# Side-chain chemistry at a minibinder interface with a GntR-type protein

A site that mixes hydrophobic and charged side chains poses a problem of balance. A binder must cover the leucines, isoleucines and methionines, yet any polar group it removes from water needs a new partner in return. The target here, an HTH gntR-type domain-containing protein from Bacilli, presents such a surface, formed mainly by helices and loops.

Target sequence: MVTINKNGNKAYYEQLVLSIKEDILQGILQPGDRIPSVREMAKQLLMNPNTVSKAYKVLEAEQVLVTVKGKGTFVRESGELPRNELRIQQLREQLNDLVVEARHLQVTSEELIGWVQAAEEKLGGHER

The starting design is a helical minibinder of 63 residues: DEDEDEDGETRERRRRRQLRLLRYFHRYYREIKRAAGGGMSLAEQDEARERAFALAEAKLAAQ

The predicted pose of the binder on its target:
């Protein structure tokens, strides 16, 4: 199911979530790295602390970040987690819905594959 | 905090600026971290983030 955002963009906390995930995928943030506290990040970005807090809670719930009391918030060691097969299956079902819409709109398979490749290149183009 | 008392245009302009600041921050932080070879201590990471924010602010101010 595709949710249409009438404002044409993601909520700001979701954009912060995505930005941090992209940094991790690109190797800018590595497992074990500490990230700023909610307060410090909000100060540095001139962003509402509630927005930053929401983003951090999402990332912690997804096991991307972990907060260690008295030490701070860290990028979680990704190699210790098995693949989340339930979330992967959900993603596959969302992709199937997208493909149906794309074919209705006369987007070819070659175009879709090209879009995937372009998205991968923006993440730093890991060795292929 | 201030979002409830601002008109919609002012709020959206501020939010666009914040997103541009974030985008430049990530670019500069990535460059600093790559130059360091990835072995920064926690204190060095804090310093790199502060430097990256300063560079991002300067870049945004130049526009």
């Amino acid at each position: 199911m595709v949710t249409i955002n009438k404002n044409g963009n993601k909520a700001y906390y979701e954009q912060l979530v995505l930005s941090i995930k992209e940094d991790i995928l690109q190797g800018i943030l590595q497992p074990g790295d500490r990230i700023p506290s909610v307060r410090e990040m909000a100060k540095q970005l001139l962003m509402n602390p509630n927005t930053v807090s929401k983003a951090y809670k999402v990332l912690e719930a997804e096991q991307v970040l972990v907060t260690v009391k008295g030490k701070g918030t860290f990028v979680r060691e990704s190699g210790e987690l098995p693949r989340n097969e339930l979330r992967i299956q959900q993603l596959r079902e969302q992709l199937n819905d997208l493909v149906v819409e794309a074919r209705h709109l006369q987007v070819t398979s070659e175009e879709l594959i090209g879009w995937v490749q372009a998205a991968e290149e923006k993440l730093g183009g890991h060795e292929r | 905090d201030e979002d409830e008392d601002e008109d919609g245009e002012t709020r959206e302009r501020r939010r666009r600026r914040q997103l541009r600041l974030l985008r430049y921050f990530h670019r500069y932080y990535r460059e600093i971290k790559r130059a360091a070879g990835g072995g920064m201590s926690l204190a060095e990471q804090d310093e790199a983030r502060e430097r990256a924010f300063a560079l991002a602010e300067a870049k945004l101010a130049a526009q």

Each variant adds a mutation to the working design, the best design found up to that point. All structures, and all judgements of whether binding improves, weakens or holds, are computed rather than measured.

(1) Introduced into the starting design, L21→Y produces a predicted loss in binding. L21, in the binder's first helix, rests against target L45. The variant cannot be placed reliably on the target, so it is only an inference that a larger, partly polar ring suits this aliphatic contact less well. Leucine is retained.

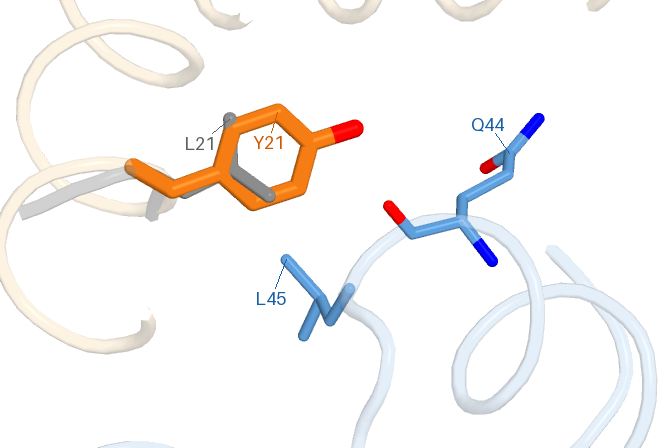
L21→Y overlaid on the earlier pose near target Q44 and L45, with the old side chain gray, the new one orange and target residues blue. Here and below, any dashes link polar atoms that lie close in one sampled model; some don't hold up in repeat predictions, and the text doesn't count them.

(2) Q45→K is predicted to be harmful to binding. Binder Q45, in the second helix, only grazes target R34. Lysine would bring a positive charge near that arginine, although no dependable model of the variant is available to confirm repulsion. The mutation is set aside.

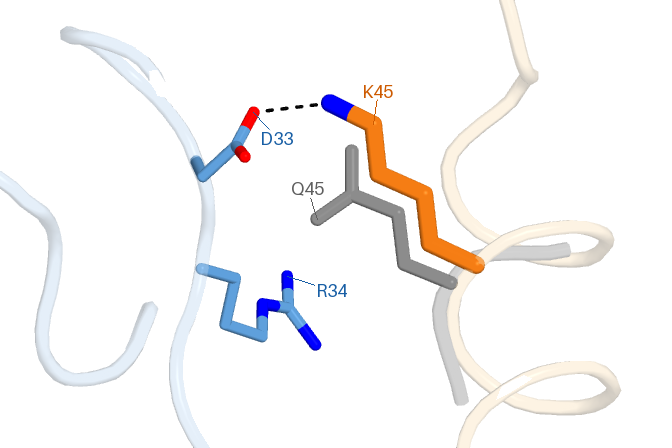
Q45→K with target D33 and R34.

(3) Given Q18→F, computed binding drops. Q18, in the binder's first helix, hydrogen-bonds to the backbone of target L46 and lies against target M47. The placement of the variant is uncertain, but a phenyl ring cannot supply that hydrogen bond, which may account for the loss.

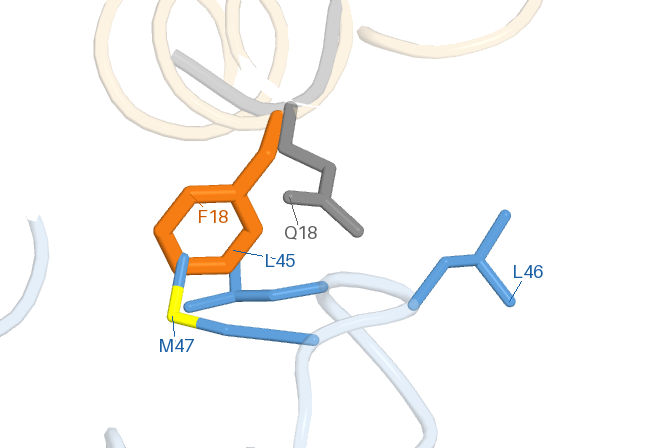
Q18→F overlaid on the earlier pose beside target L45, L46 and M47.

(4) Carrying D1→E, the binder is expected to bind about as well as the working design. D1 sits in the binder's terminal loop with no persistent target contact, and the variant's binding mode is unresolved. Glutamate preserves the charge and adds only a methylene group. The starting design stays in place.

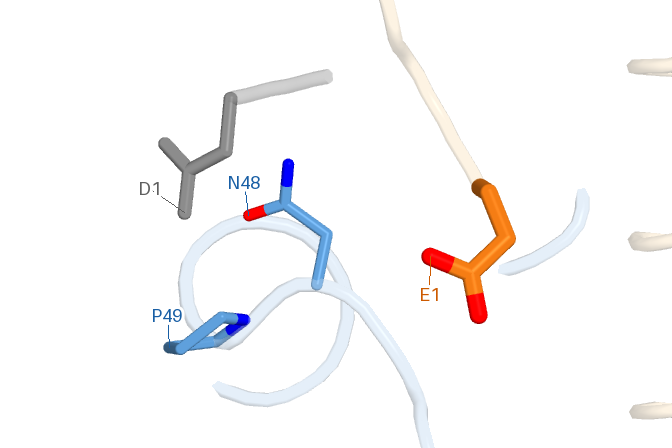
D1→E overlaid on the earlier pose, with target N48 and P49.

(5) In the working design, D46→Y produces a modelled loss in binding. Binder D46, in the second helix, has no stable partner on the target at this stage, and the variant yields no trustworthy complex. The contacts leave this result unexplained, and aspartate is kept.

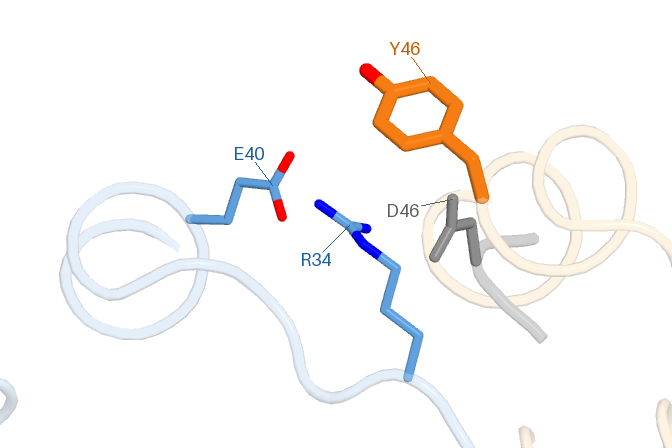
D46→Y with target R34 and E40.

(6) For predicted binding, Q18→I is detrimental. Isoleucine could in principle lie against target M47 as glutamine does, though its position is not established. Like phenylalanine, it has no side-chain group to bond with the backbone of target L46, so both losses suggest that the amide matters.

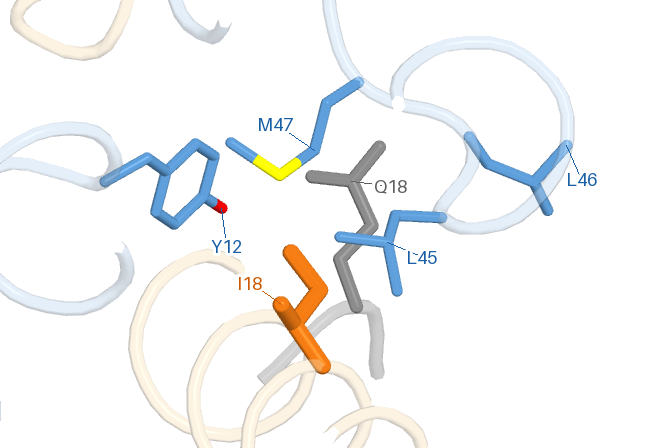
Q18→I with target Y12, L45, L46 and M47.

(7) Modelled binding falls with L22→E. L22, in the binder's first helix, nestles against target L16 and L45. No reliable structure emerges for the variant, but a carboxylate among these leucines would probably lose its hydration without compensation. The working design is unchanged.

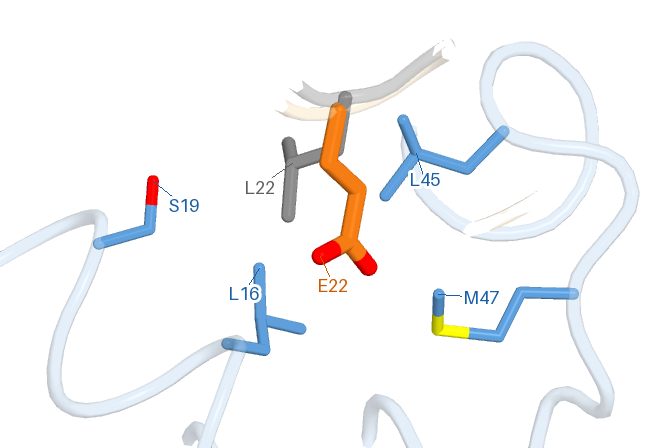
L22→E overlaid on the earlier pose among target L16, S19, L45 and M47.

(8) With F53→W, the design is predicted to be a stronger binder. F53, in the binder's second helix, contacts target Q44 and L45. Tryptophan keeps both, reaches target M41 and hydrogen-bonds to target E40, while binder R15 gains a backbone hydrogen bond with target Y12. The indole's broader face and NH donor plausibly suit this boundary between hydrophobic and acidic surface. This variant becomes the working design.

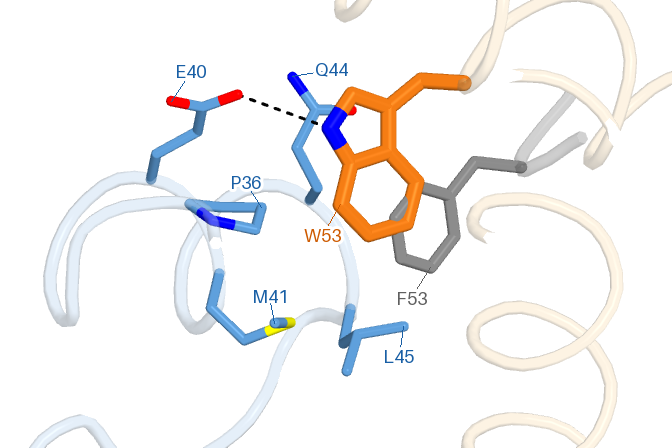
F53→W with target P36, E40, M41, Q44 and L45.

(9) Introduced into this new background, R23→W produces a large predicted loss in binding. R23, in the binder's first helix, forms a salt bridge with target D23. Tryptophan forfeits the charge pairing and adds bulk. Either could be responsible, and the variant is too uncertainly placed to tell. Arginine remains.

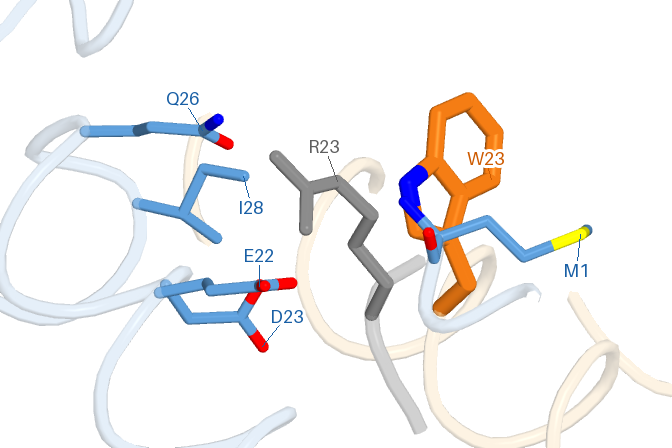
R23→W with target E22, D23, Q26 and I28.

(10) L22→F is computed to be very harmful to binding. In the working design, binder L22 now lies against target M41 and L45, whereas the variant finds no well-defined placement. Since both glutamate and phenylalanine fare worse, the position appears to need leucine's size and shape as well as its hydrophobicity.

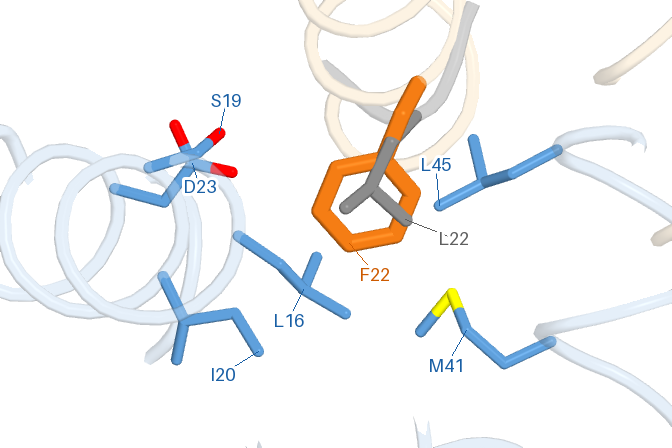
L22→F with target L16, S19, I20, D23, M41 and L45.

(11) Given H26→F, predicted binding rises sharply. H26, in the binder's first helix, hydrogen-bonds to target D23 and touches target L29. Phenylalanine gives up the bond but keeps the L29 contact, and binder R30 gains a hydrogen bond to the backbone of target G27. A wholly nonpolar ring seems to match this hydrophobic patch better than imidazole. The mutation is carried forward alongside F53→W.

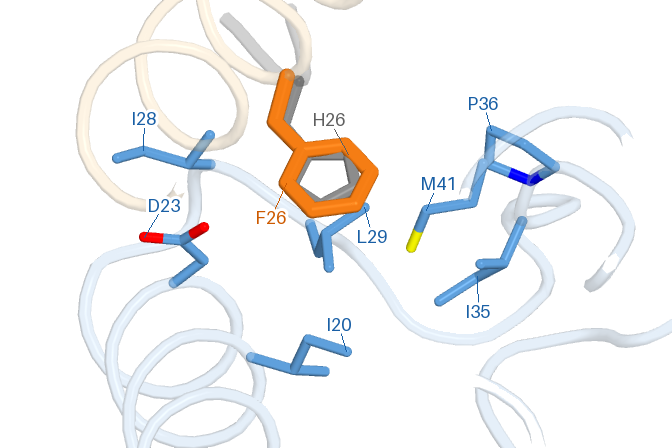
H26→F with target I20, D23, I28, L29, I35, P36 and M41.

(12) Carrying F25→L, the binder is expected to be weaker than the working design. F25, in the binder's first helix, leans on target P36, while leucine makes no lasting contact. Target E40 also loses its salt bridge with binder R49 and its hydrogen bond with binder W53. New packing and hydrogen bonding between binder E2 and target N48 apparently do not compensate. The ring may help seat the binder over the proline, and it is retained.

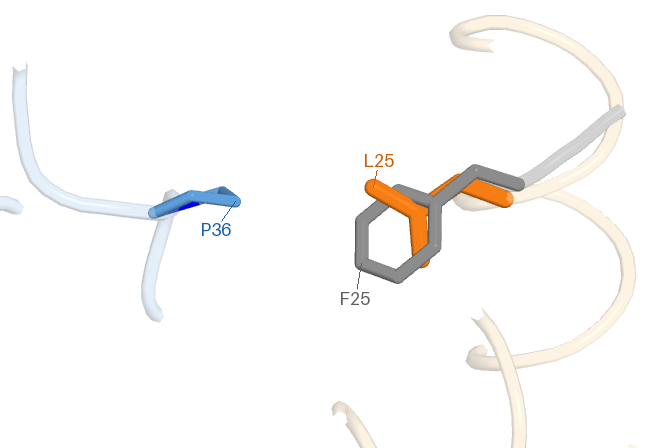
F25→L with target P36.

(13) Placed in the working design, L22→R produces a large computed loss in binding. Arginine preserves leucine's contacts with target M41 and L45, touches target S19 and I20, hydrogen-bonds to that serine and forms a salt bridge with target D23. Binder F26 also reaches target P36. These additions do not explain the loss. A likely cost is burying a long, charged side chain where a compact, nonpolar one fits, so leucine stays.

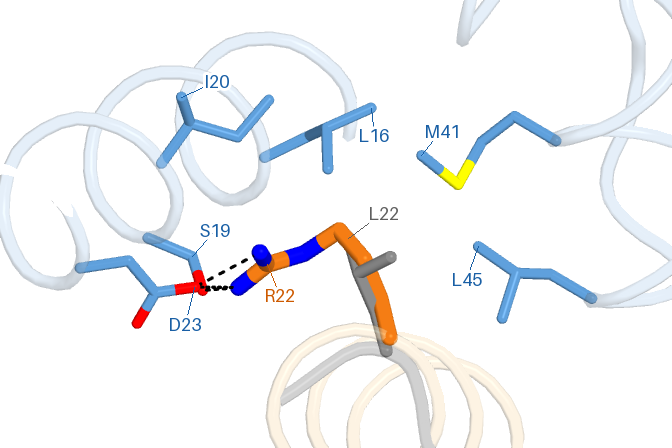
L22→R with target L16, S19, I20, D23, M41 and L45.

(14) For modelled binding, R15→Y is inconsequential. R15, in the binder's first helix, lies against target Y12 and shares a backbone hydrogen bond with it. Tyrosine keeps only the packing, while binder R23 gains contact with target I28. These changes may offset one another, and the mutation is not adopted.

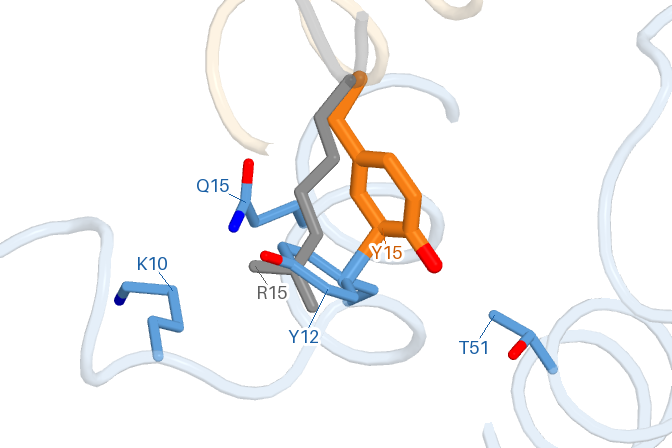
R15→Y with target K10, Y12, Q15 and T51.

(15) Computed binding rises with R49→I. R49, in the binder's second helix, pairs with target E40 but also sits close to the like charge of target R34. Isoleucine merely brushes target R34 and P36, and binder W53 renews its packing against target M41. Relief of repulsion, perhaps aided by that packing, seems to outweigh the lost salt bridge. The mutation joins the working design.

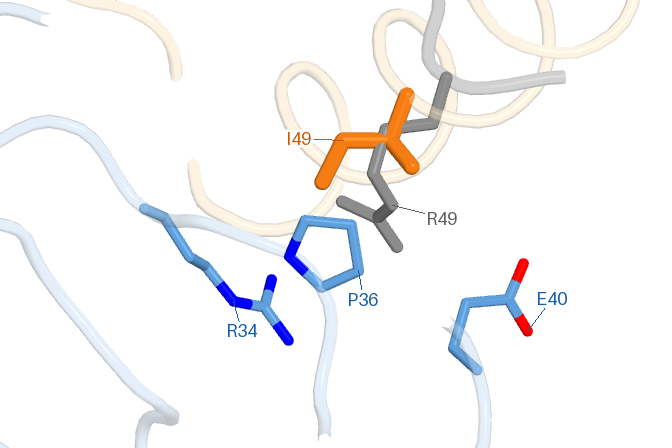
R49→I with target R34, P36 and E40.

(16) Carrying F26→Y, the binder is predicted to be far weaker than the working design. Binder F26 now contacts target L29 and I35, whereas tyrosine keeps only L29. The added hydroxyl probably crowds the patch or is costly to bury. Together with the poorer showing of histidine, this suggests a preference for a nonpolar ring, and phenylalanine is kept.

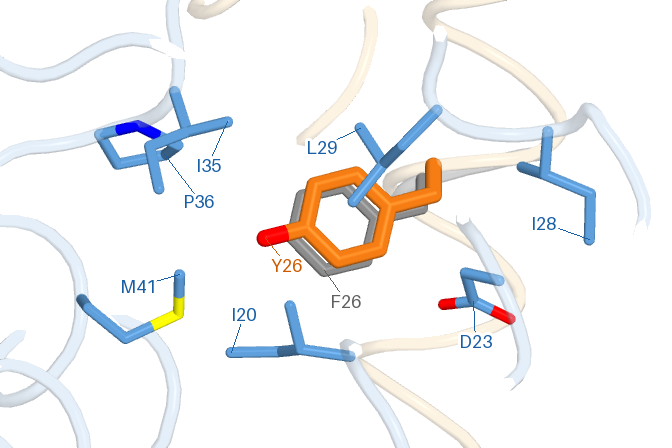
F26→Y with target I20, D23, I28, L29, I35, P36 and M41.

The best design overall combines F53→W, H26→F and R49→I. Its interface is modelled with confidence, and it is predicted to bind far better than the starting design.

Final sequence: DEDEDEDGETRERRRRRQLRLLRYFFRYYREIKRAAGGGMSLAEQDEAIERAWALAEAKLAAQ

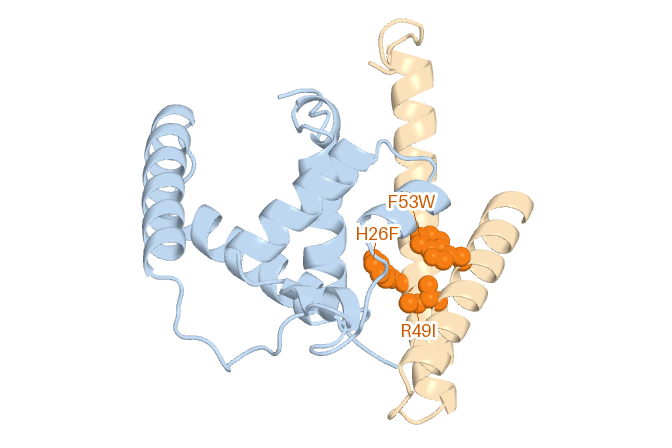
The final complex, with the target pale blue, the binder pale orange and the side chains from H26→F, R49→I and F53→W as orange spheres.

The predictions favor a closely fitted hydrophobic core. On the binder, this means leucines at 21 and 22 against target L45, with L22 also meeting target M41. It also means phenylalanine at 25 over target P36, phenylalanine at 26 against target L29 and I35, and tryptophan at 53 across target P36, M41, Q44 and L45.

Around this core, they favor polar groups with suitable partners: glutamine at binder position 18 to bond with target Y12 and the backbone of target L45 and L46, and arginine at 23, which can pair with target D23. The final model also links binder K33 to target D33 and binder D46 to target R34. Binder positions 1 and 15 tolerate the substitutions tried.

The predictions disfavor positive charge near target R34 at binder positions 45 and 49, charge or aromatic bulk at 22, polar rings at 21 and 26, and hydrophobic replacements at 18 and 23. At this site, an added hydrogen bond or salt bridge appears worthwhile only when the side chain that makes it also suits its surroundings.